Side-chain preferences at an antibody interface with THEM4

An arginine in a loop of the target, the acyl-coenzyme A thioesterase THEM4 from Thermus, was the most distinctive residue of the site: all three heavy-chain CDRs of the starting antibody Fv converged on it. The structures and binding outcomes described here came from prediction, and none was measured.

Target sequence: MARNPFLDWLSPERFVRGEGRAELEVAVREEFLQARGAVHGGILASLLDTAMGSAAGSLGVRVVTADLNVSYLRPAVSHRLYVKAQVIYQGDRLYFVEGSVLDHNGSEVARGKGIFFRVG

Starting Fv: VH: EVQLVQSGAEVKKPGSSVKVSCKASGGTFDAYIISWVRQAPGQGLEWMGGINTYFDVTNYAQKFQGRVTITADESTSTAYMELSSLRSEDTAVYYCARGPQGRRGFDSWGQGTLVTVSS VL: NFMLTQPHSVSESPGKTVTISCTRSSGNIGSSGVYWYQQRPGSAPTTVIYRNNKRPSGVPDRFSGSIDSSSNSASLTISGLKTEDEADYYCQSADLNTGNKVFGGGTKLTVL

Co-folded model of the target and the binder:
């Protein structure tokens, strides 16, 4: 399958998925930073969407994001981010997924809740 | 245009601590990371750690973890580095250096503070 | 961690061009940006290149920086060498796994 150029740009590492779960890591590059040196909220949202969509897809379905809610809990002043996601409810067409982003100290900087719609 | 002015040279005994200050003259450092870099006689530059003054977040080189404390006082535009349990190999010039918070390098350097550790 | 390796010394005549290399031992040289600092004897460092190839205000355009991905190295090039360019030069980058700032070992430039 052709690579997603946006995903390639994010450059996730140790990306694993299965049984309705997904985990990935990313090194924080300068272009991820807002002017004050925290990771831009859009980057955190993109990482959550990626991990949460992969968690749903790991159940053998193709999904698209229907809804993504992100809570930004503390400034992500970190050289590395750890992302994990888990499907919490599987309906026929709708997959409810949670995700979390941790900094290099293990502190949660962002939390996601989302609904993914099965398309195939 | 901005100057980083450091406290004066110090002579210390092994086992003691030293606290070096770095004051921004003609500006502030609230948009900056303040780092400390040392240089032993005849040797290269060695990064010790730094502080993001906006979020008050520190990052230390593993070699100095547990011995170094970096702080900043926004009201006086002054950063501090305290190095404890001094030994003779800590004899060096200690520089403060400043870089924008969204970048990973330095745009200004202090004049340096010589710390000599001898008995 | 990675290391940044520089030649210990380089020399060249006034008016000529010199290139100082900075080779990264692991990971990609361009992933975290490369900075170059000049340090004259007895003085504090000053920044001559930031973010691979950009010059701060006041730095002459005869100083330039570049990245070579194939050799995993950065270079500082100084053309039209002047005697005042005689100094130690350090490259610096960040380790994206630890957040540490990493300096090269330094290169002594002699202008003969």
């Amino acid at each position: 399958m052709a690579r997603n150029p946006f995903l390639d740009w994010l450059s996730p590492e140790r990306f694993v998925r299965g049984e309705g779960r997904a985990e990935l890591e990313v090194a924080v590059r300068e272009e991820f930073l807002q002017a004050r040196g925290a990771v831009h909220g859009g980057i955190l949202a993109s990482l959550l969407d990626t991990a949460m969509g992969s968690a749903a897809g790991s159940l053998g379905v193709r999904v698209v994001t229907a809804d993504l809610n992100v809570s930004y809990l503390r400034p992500a002043v970190s050289h590395r981010l750890y992302v994990k996601a888990q499907v919490i409810y599987q309906g026929d067409r709708l997959y409810f997924v949670e995700g979390s982003v941790l900094d290099h100290n293990g502190s949660e900087v962002a939390r996601g809740k989302g609904i993914f719609f099965r398309v195939g | 245009e901005v100057q980083l002015v450091q406290s004066g040279a110090e002579v210390k005994k092994p086992g003691s601590s030293v606290k070096v200050s770095c004051k921004a003259s003609g500006g502030t450092f609230d948009a900056y990371i303040i780092s400390w870099v040392r240089q032993a006689p005849g040797q290269g530059l060695e990064w010790m750690g730094g502080i993001n003054t906006y979020f008050d977040v520190t990052n230390y080189a593993q070699k100095f973890q547990g011995r170094v404390t970096i702080t900043a006082d926004e009201s006086t535009s002054t950063a501090y580095m305290e190095l404890s349990s001094l030994r003779s190999e800590d004899t060096a010039v200690y520089y403060c250096a400043r870089g924008p918070q969204g970048r990973r390098g330095f745009d200004s350097w202090g004049q340096g503070t010589l710390v000599t550790v001898s008995s | 961690n990675f290391m940044l390796t520089q030649p210990h010394s380089v020399s060249e005549s006034p008016g000529k061009t010199v290139t100082i290399s900075c080779t990264r031992s692991s990971g990609n040289i361009g992933s975290s940006g490369v900075y170059w600092y000049q340090q004259r004897p007895g003085s504090a460092p000053t920044t001559v290149i930031y973010r691979n190839n950009k010059r701060p205000s006041g730095v002459p355009d005869r100083f330039s920086g570049s990245i070579d991905s194939s050799s995993n190295s950065a270079s500082l090039t100084i053309s039209g060498l002047k005697t005042e360019d005689e100094a130690d030069y350090y490259c610096q980058s960040a380790d994206l796994n630890t957040g540490n700032k990493v300096f090269g070992g330094g290169t002594k430039l002699t202008v003969l």

Numbering is sequential along each chain. The prefixes H: and L: mark the binder's heavy and light chains, and target residues carry none. In the starting model the arginine, R36, was hydrogen-bonded to H:D30 and H:N52 and flanked by H:Y54, H:F55 and H:Q101. The helical residue E30 met H:R103, H:R104 and L:Y35, while CDR-L3 reached A27, H79 and R80. Each mutant was made from, and compared with, the best design so far, termed the incumbent.

Mutant 1. Upon substitution of L to S at position L:96, the complex was predicted to form about as readily, and the incumbent was retained. Leucine and serine both rested against A27, suggesting that a small side chain could supply this CDR-L3 contact in the starting background.

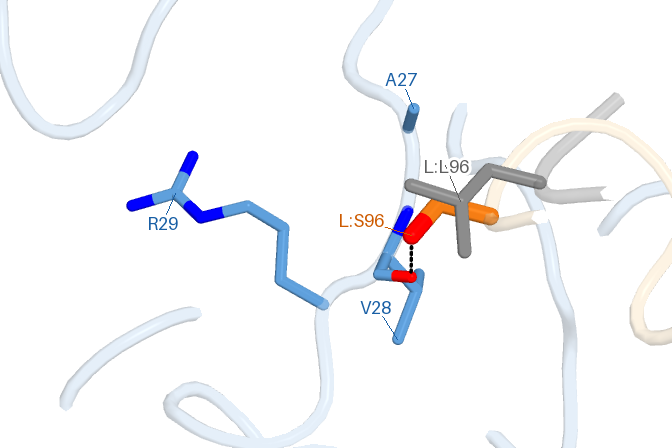
L to S at position L:96, with the old side chain in gray, the new one in orange and target residues A27, V28 and R29 in blue. Dashes in these pictures mark polar contacts in a single prediction; only those that persist from model to model count as bonds in the text.

Mutant 2. Substitution of T to P at position L:98 greatly impaired predicted binding and was discarded. The threonine had only grazed H79, and the proline mutant could not be placed reliably on the target. Proline restricts the backbone and lacks an amide hydrogen, so it may have distorted CDR-L3.

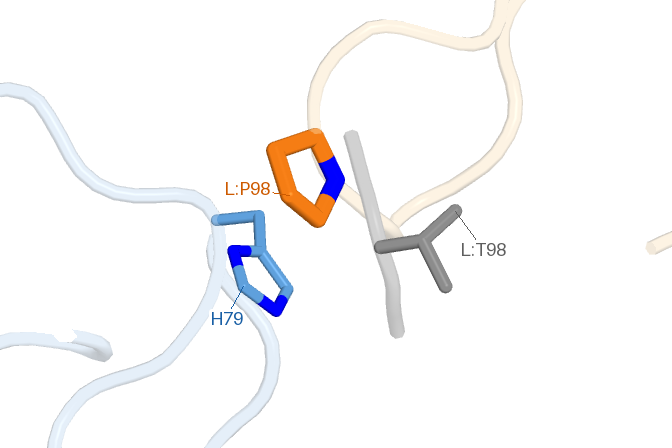
T to P at position L:98, beside target H79.

Mutant 3. In brief, the prediction for G to S at position H:102 was far better, and this mutant became the incumbent. The CDR-H3 glycine had made only glancing contact with E30, L33, Q34, A35 and G37, whereas serine settled against A35. A small side chain plausibly filled space beside this target loop, and may also have made CDR-H3 less flexible.

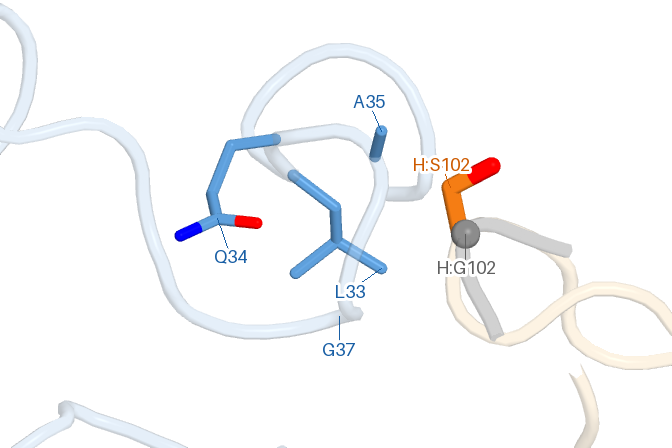
G to S at position H:102, with target L33, Q34, A35 and G37.

Mutant 4. Relative to the incumbent, S to Y at position L:31 seemed to leave modelled complex formation unaffected, and it was not kept. Serine had scarcely reached R29 from CDR-L1. Tyrosine lay against R29 and S11 and hydrogen-bonded to the latter, yet the added contacts brought no evident advantage.

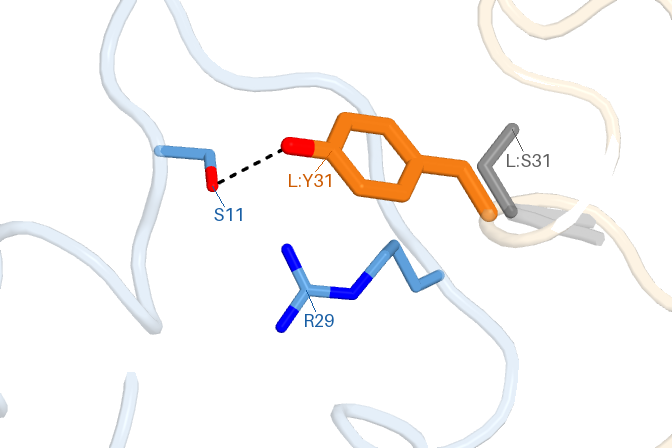
S to Y at position L:31, with target S11 and R29.

Mutant 5. Upon substitution of F to W at position H:55, the complex was expected to form about as readily, so phenylalanine stayed. Both rings, in CDR-H2, covered R36, A38, P75 and V77. Tryptophan added a hydrogen bond to the R36 backbone, and H:R103 gained a salt bridge with E30, but either aromatic residue apparently served this patch adequately.

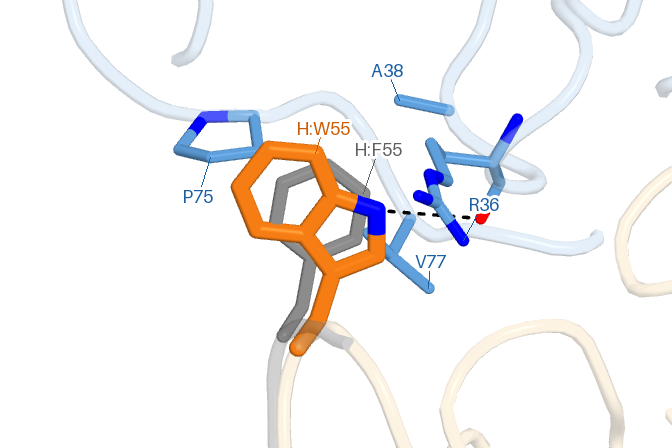
F to W at position H:55, with target R36, A38, P75 and V77.

Mutant 6. Substitution of G to Q at position L:99 severely weakened computed binding and was rejected. Glycine had merely brushed H79, while glutamine leaned on it and hydrogen-bonded to the S78 backbone. These contacts did not explain the decline; CDR-L3 may have needed a backbone shape that glycine adopts more easily.

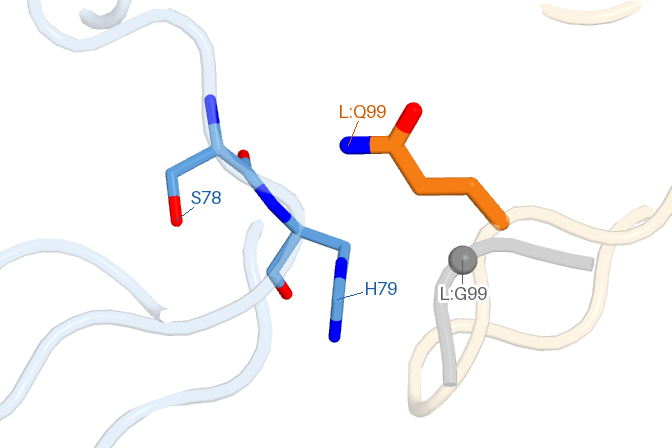
G to Q at position L:99, with target S78 and H79.

Mutant 7. The computed verdict on A to I at position H:31 was, simply put, far worse, and the incumbent stood. Isoleucine in CDR-H1 pressed against R36, which alanine had hardly touched, and H:D30 gained a salt bridge to that arginine. H:S102, however, lost its contact with A35. The bulky, branched side chain may have shifted the fit around the target loop.

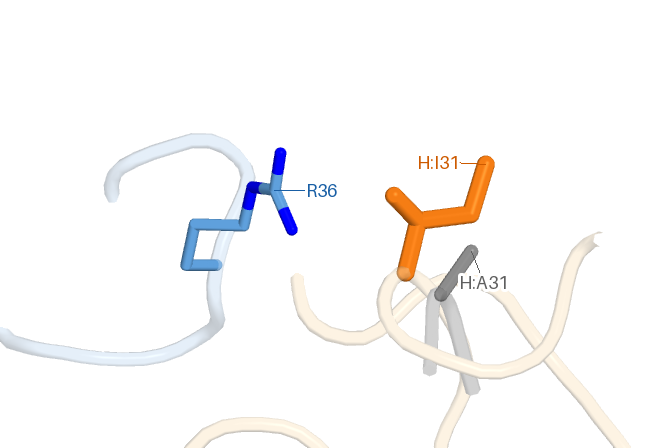
A to I at position H:31, beside target R36.

Mutant 8. Relative to the incumbent, S to I at position H:102 appeared to disfavor complex formation in the model, and serine was kept. Isoleucine reached L33 as well as A35. Elsewhere, H:N52 met V77, the L:T98 backbone hydrogen-bonded to H79, and H:R103 exchanged its packing against E30 for a salt bridge. E30, though, lost its hydrogen bonds to L:Y35 and the H:R104 backbone. The position therefore seemed to suit a small side chain better than either none or a bulky one.

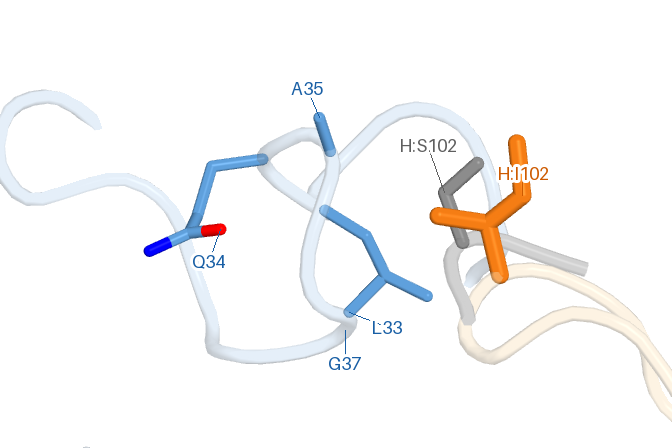
S to I at position H:102, with target L33, Q34, A35 and G37.

Mutant 9. Upon substitution of L to S at position L:96, now alongside H:S102, the complex was predicted to form less readily, and leucine remained. In this incumbent, leucine contacted R29 as well as A27. Serine kept A27 and made a backbone hydrogen bond to H79 but gave up R29, which may have contributed to a cost not seen in mutant 1.

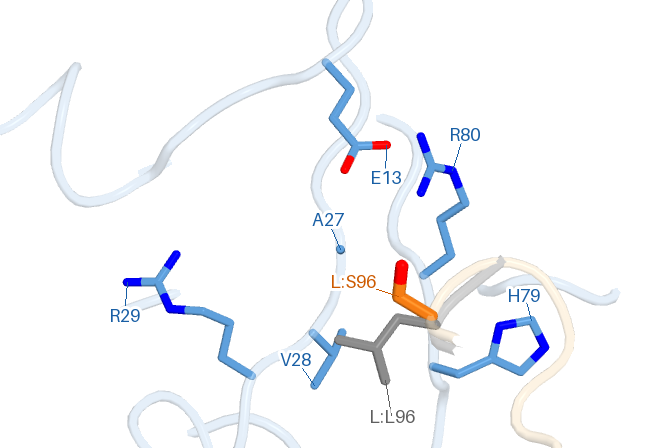
L to S at position L:96, with target E13, A27, V28, R29, H79 and R80.

Mutant 10. Substitution of R to S at position H:104 was expected to impair binding greatly and was not adopted. Serine preserved the packing and backbone hydrogen bond with E30, and even added a side-chain bond to it. However, the arginine's hydrogen bond to the V28 backbone vanished, as did the contact of L:L96 with R29. Arginine's reach, and perhaps its positive charge near E30, probably mattered.

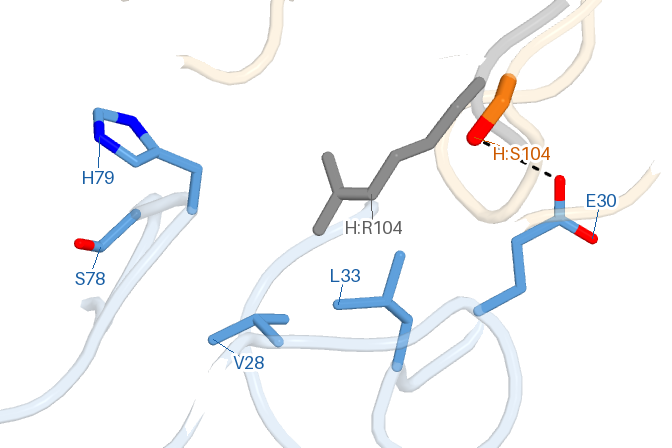
R to S at position H:104, with target V28, E30, L33, S78 and H79.

Mutant 11. Summed up briefly, R to N at position H:104 was predicted to be far worse, leaving the incumbent in place. No dependable arrangement of the complex emerged, so contacts could not be compared. Asparagine, like serine, is short and uncharged, consistent with a need for arginine's length or charge.

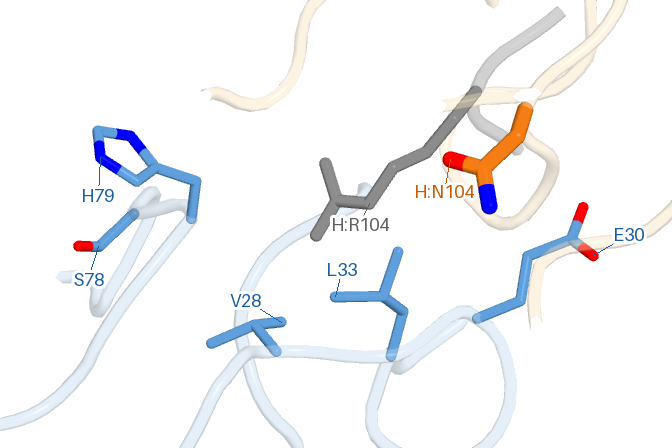
R to N at position H:104, with target V28, E30, L33, S78 and H79.

Mutant 12. Compared with the incumbent, R to K at position H:103 left predicted complex formation essentially unchanged and was not carried forward. Lysine lay against E30 as arginine had, suggesting that either long, positively charged side chain suited this acidic neighbor.

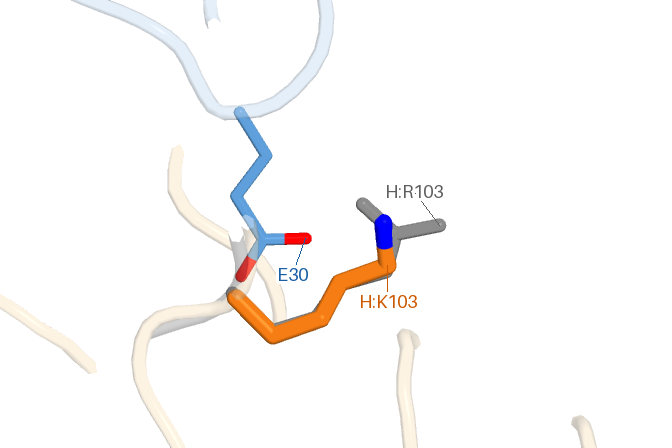
R to K at position H:103, beside target E30.

Mutant 13. Upon substitution of Q to A at position H:101, the modelled complex formed more readily, and this mutant became the incumbent. Alanine maintained glutamine's contact with R36, while H:D30 gained a salt bridge to R36 and H:S102 lost its contact with A35. The smaller residue may have given the arginine room to settle. The same gain and loss had accompanied mutant 7, however, so the salt bridge alone could not explain the improvement.

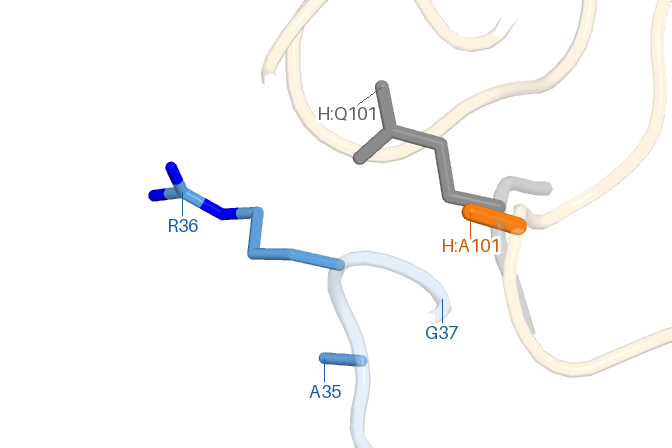
Q to A at position H:101, with target A35, R36 and G37.

Mutant 14. Substitution of L to S at position L:96, with H:A101 now also present, impaired predicted binding and was set aside. Both side chains contacted A27, and this time leucine had no R29 packing to lose. The contacts thus left the preference for leucine unexplained, although its larger nonpolar surface may have helped in this background.

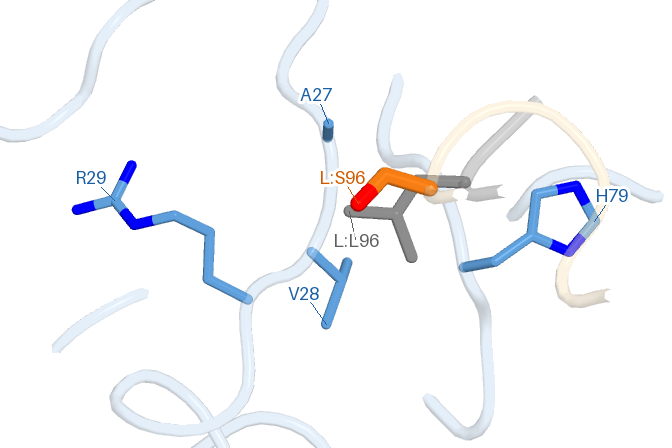
L to S at position L:96, with target A27, V28, R29 and H79.

Mutant 15. In a word, the prediction for G to Y at position L:33 was better, and the mutant replaced the incumbent. Glycine had made no lasting contact with the target. Tyrosine extended from CDR-L1 to lie against the helical residues E30 and E31 and hydrogen-bonded to E31. Its broad ring and hydroxyl donor plausibly suited these glutamates.

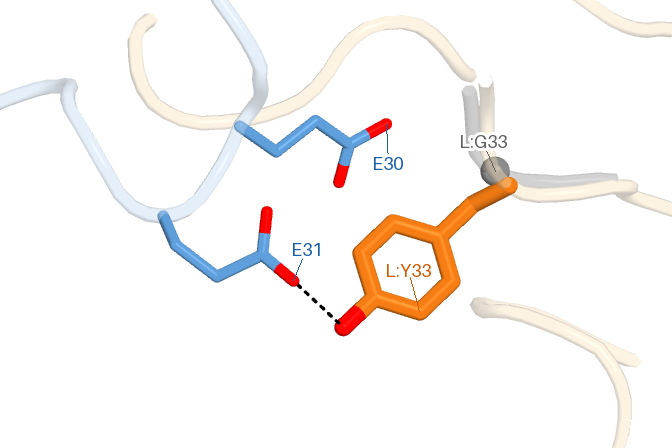
G to Y at position L:33, with target E30 and E31.

Mutant 16. Relative to the incumbent, A to Y at position H:101 was computed to disfavor complex formation, and alanine was retained. Tyrosine contacted A35 in addition to R36, but the salt bridge between H:D30 and R36 was lost. Since alanine had outperformed both glutamine and tyrosine, larger side chains here probably crowded the arginine.

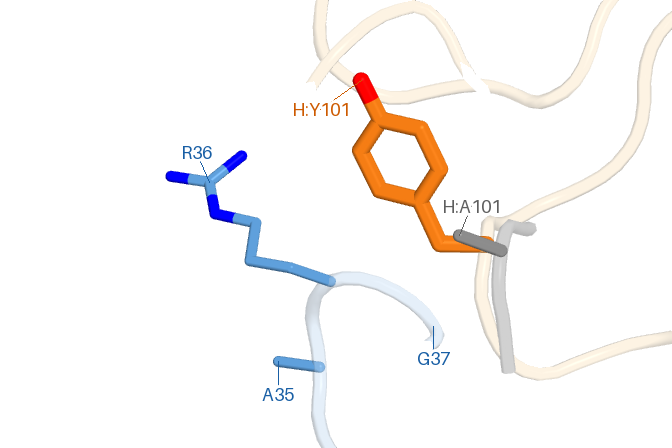
A to Y at position H:101, with target A35, R36 and G37.

The best design overall was mutant 15, which combined G to S at position H:102, Q to A at position H:101 and G to Y at position L:33. It was predicted to bind far better than the starting Fv, and its interface was modelled with confidence.

Final Fv: VH: EVQLVQSGAEVKKPGSSVKVSCKASGGTFDAYIISWVRQAPGQGLEWMGGINTYFDVTNYAQKFQGRVTITADESTSTAYMELSSLRSEDTAVYYCARGPASRRGFDSWGQGTLVTVSS VL: NFMLTQPHSVSESPGKTVTISCTRSSGNIGSSYVYWYQQRPGSAPTTVIYRNNKRPSGVPDRFSGSIDSSSNSASLTISGLKTEDEADYYCQSADLNTGNKVFGGGTKLTVL

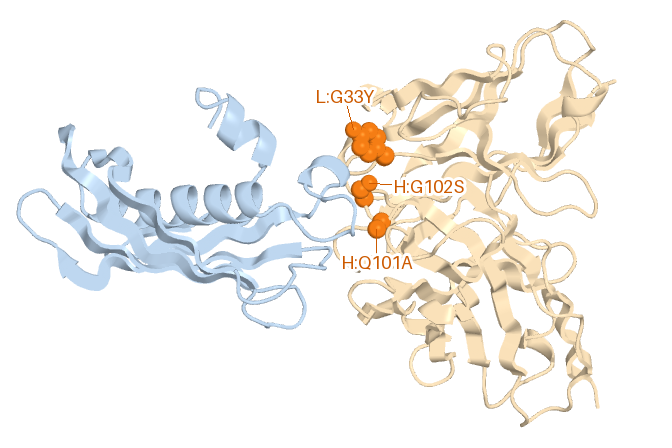
The whole final complex, with the target in pale blue, the binder in pale orange and the side chains that differ from the start as orange spheres.

Taken together, the predictions favored a binder that enclosed R36 without crowding it. In the final model this meant an acidic partner in H:D30, a hydrogen bond from H:N52, and aromatic packing from H:Y54 and H:F55, the latter joining H:V57 against V77. Small residues were preferred nearby: alanine at H:31 and H:101, and serine at H:102, which finally rested against L33. Around E30, the favored design had a long, basic H:R104 reaching the V28 backbone, tyrosines at L:33 and L:35 hydrogen-bonding to E31 and E30 respectively, and a salt bridge from L:R51. In CDR-L3, nonpolar L:L96 covered A27 and R29, while L:N97 hydrogen-bonded to R80.

The predictions tolerated tryptophan at H:55, lysine at H:103 and tyrosine at L:31. They argued against bulk at H:31, H:101 or H:102, short neutral residues at H:104, proline at L:98, glutamine in place of L:G99, and serine at L:96 once H:S102 was present, even where such substitutions added contacts.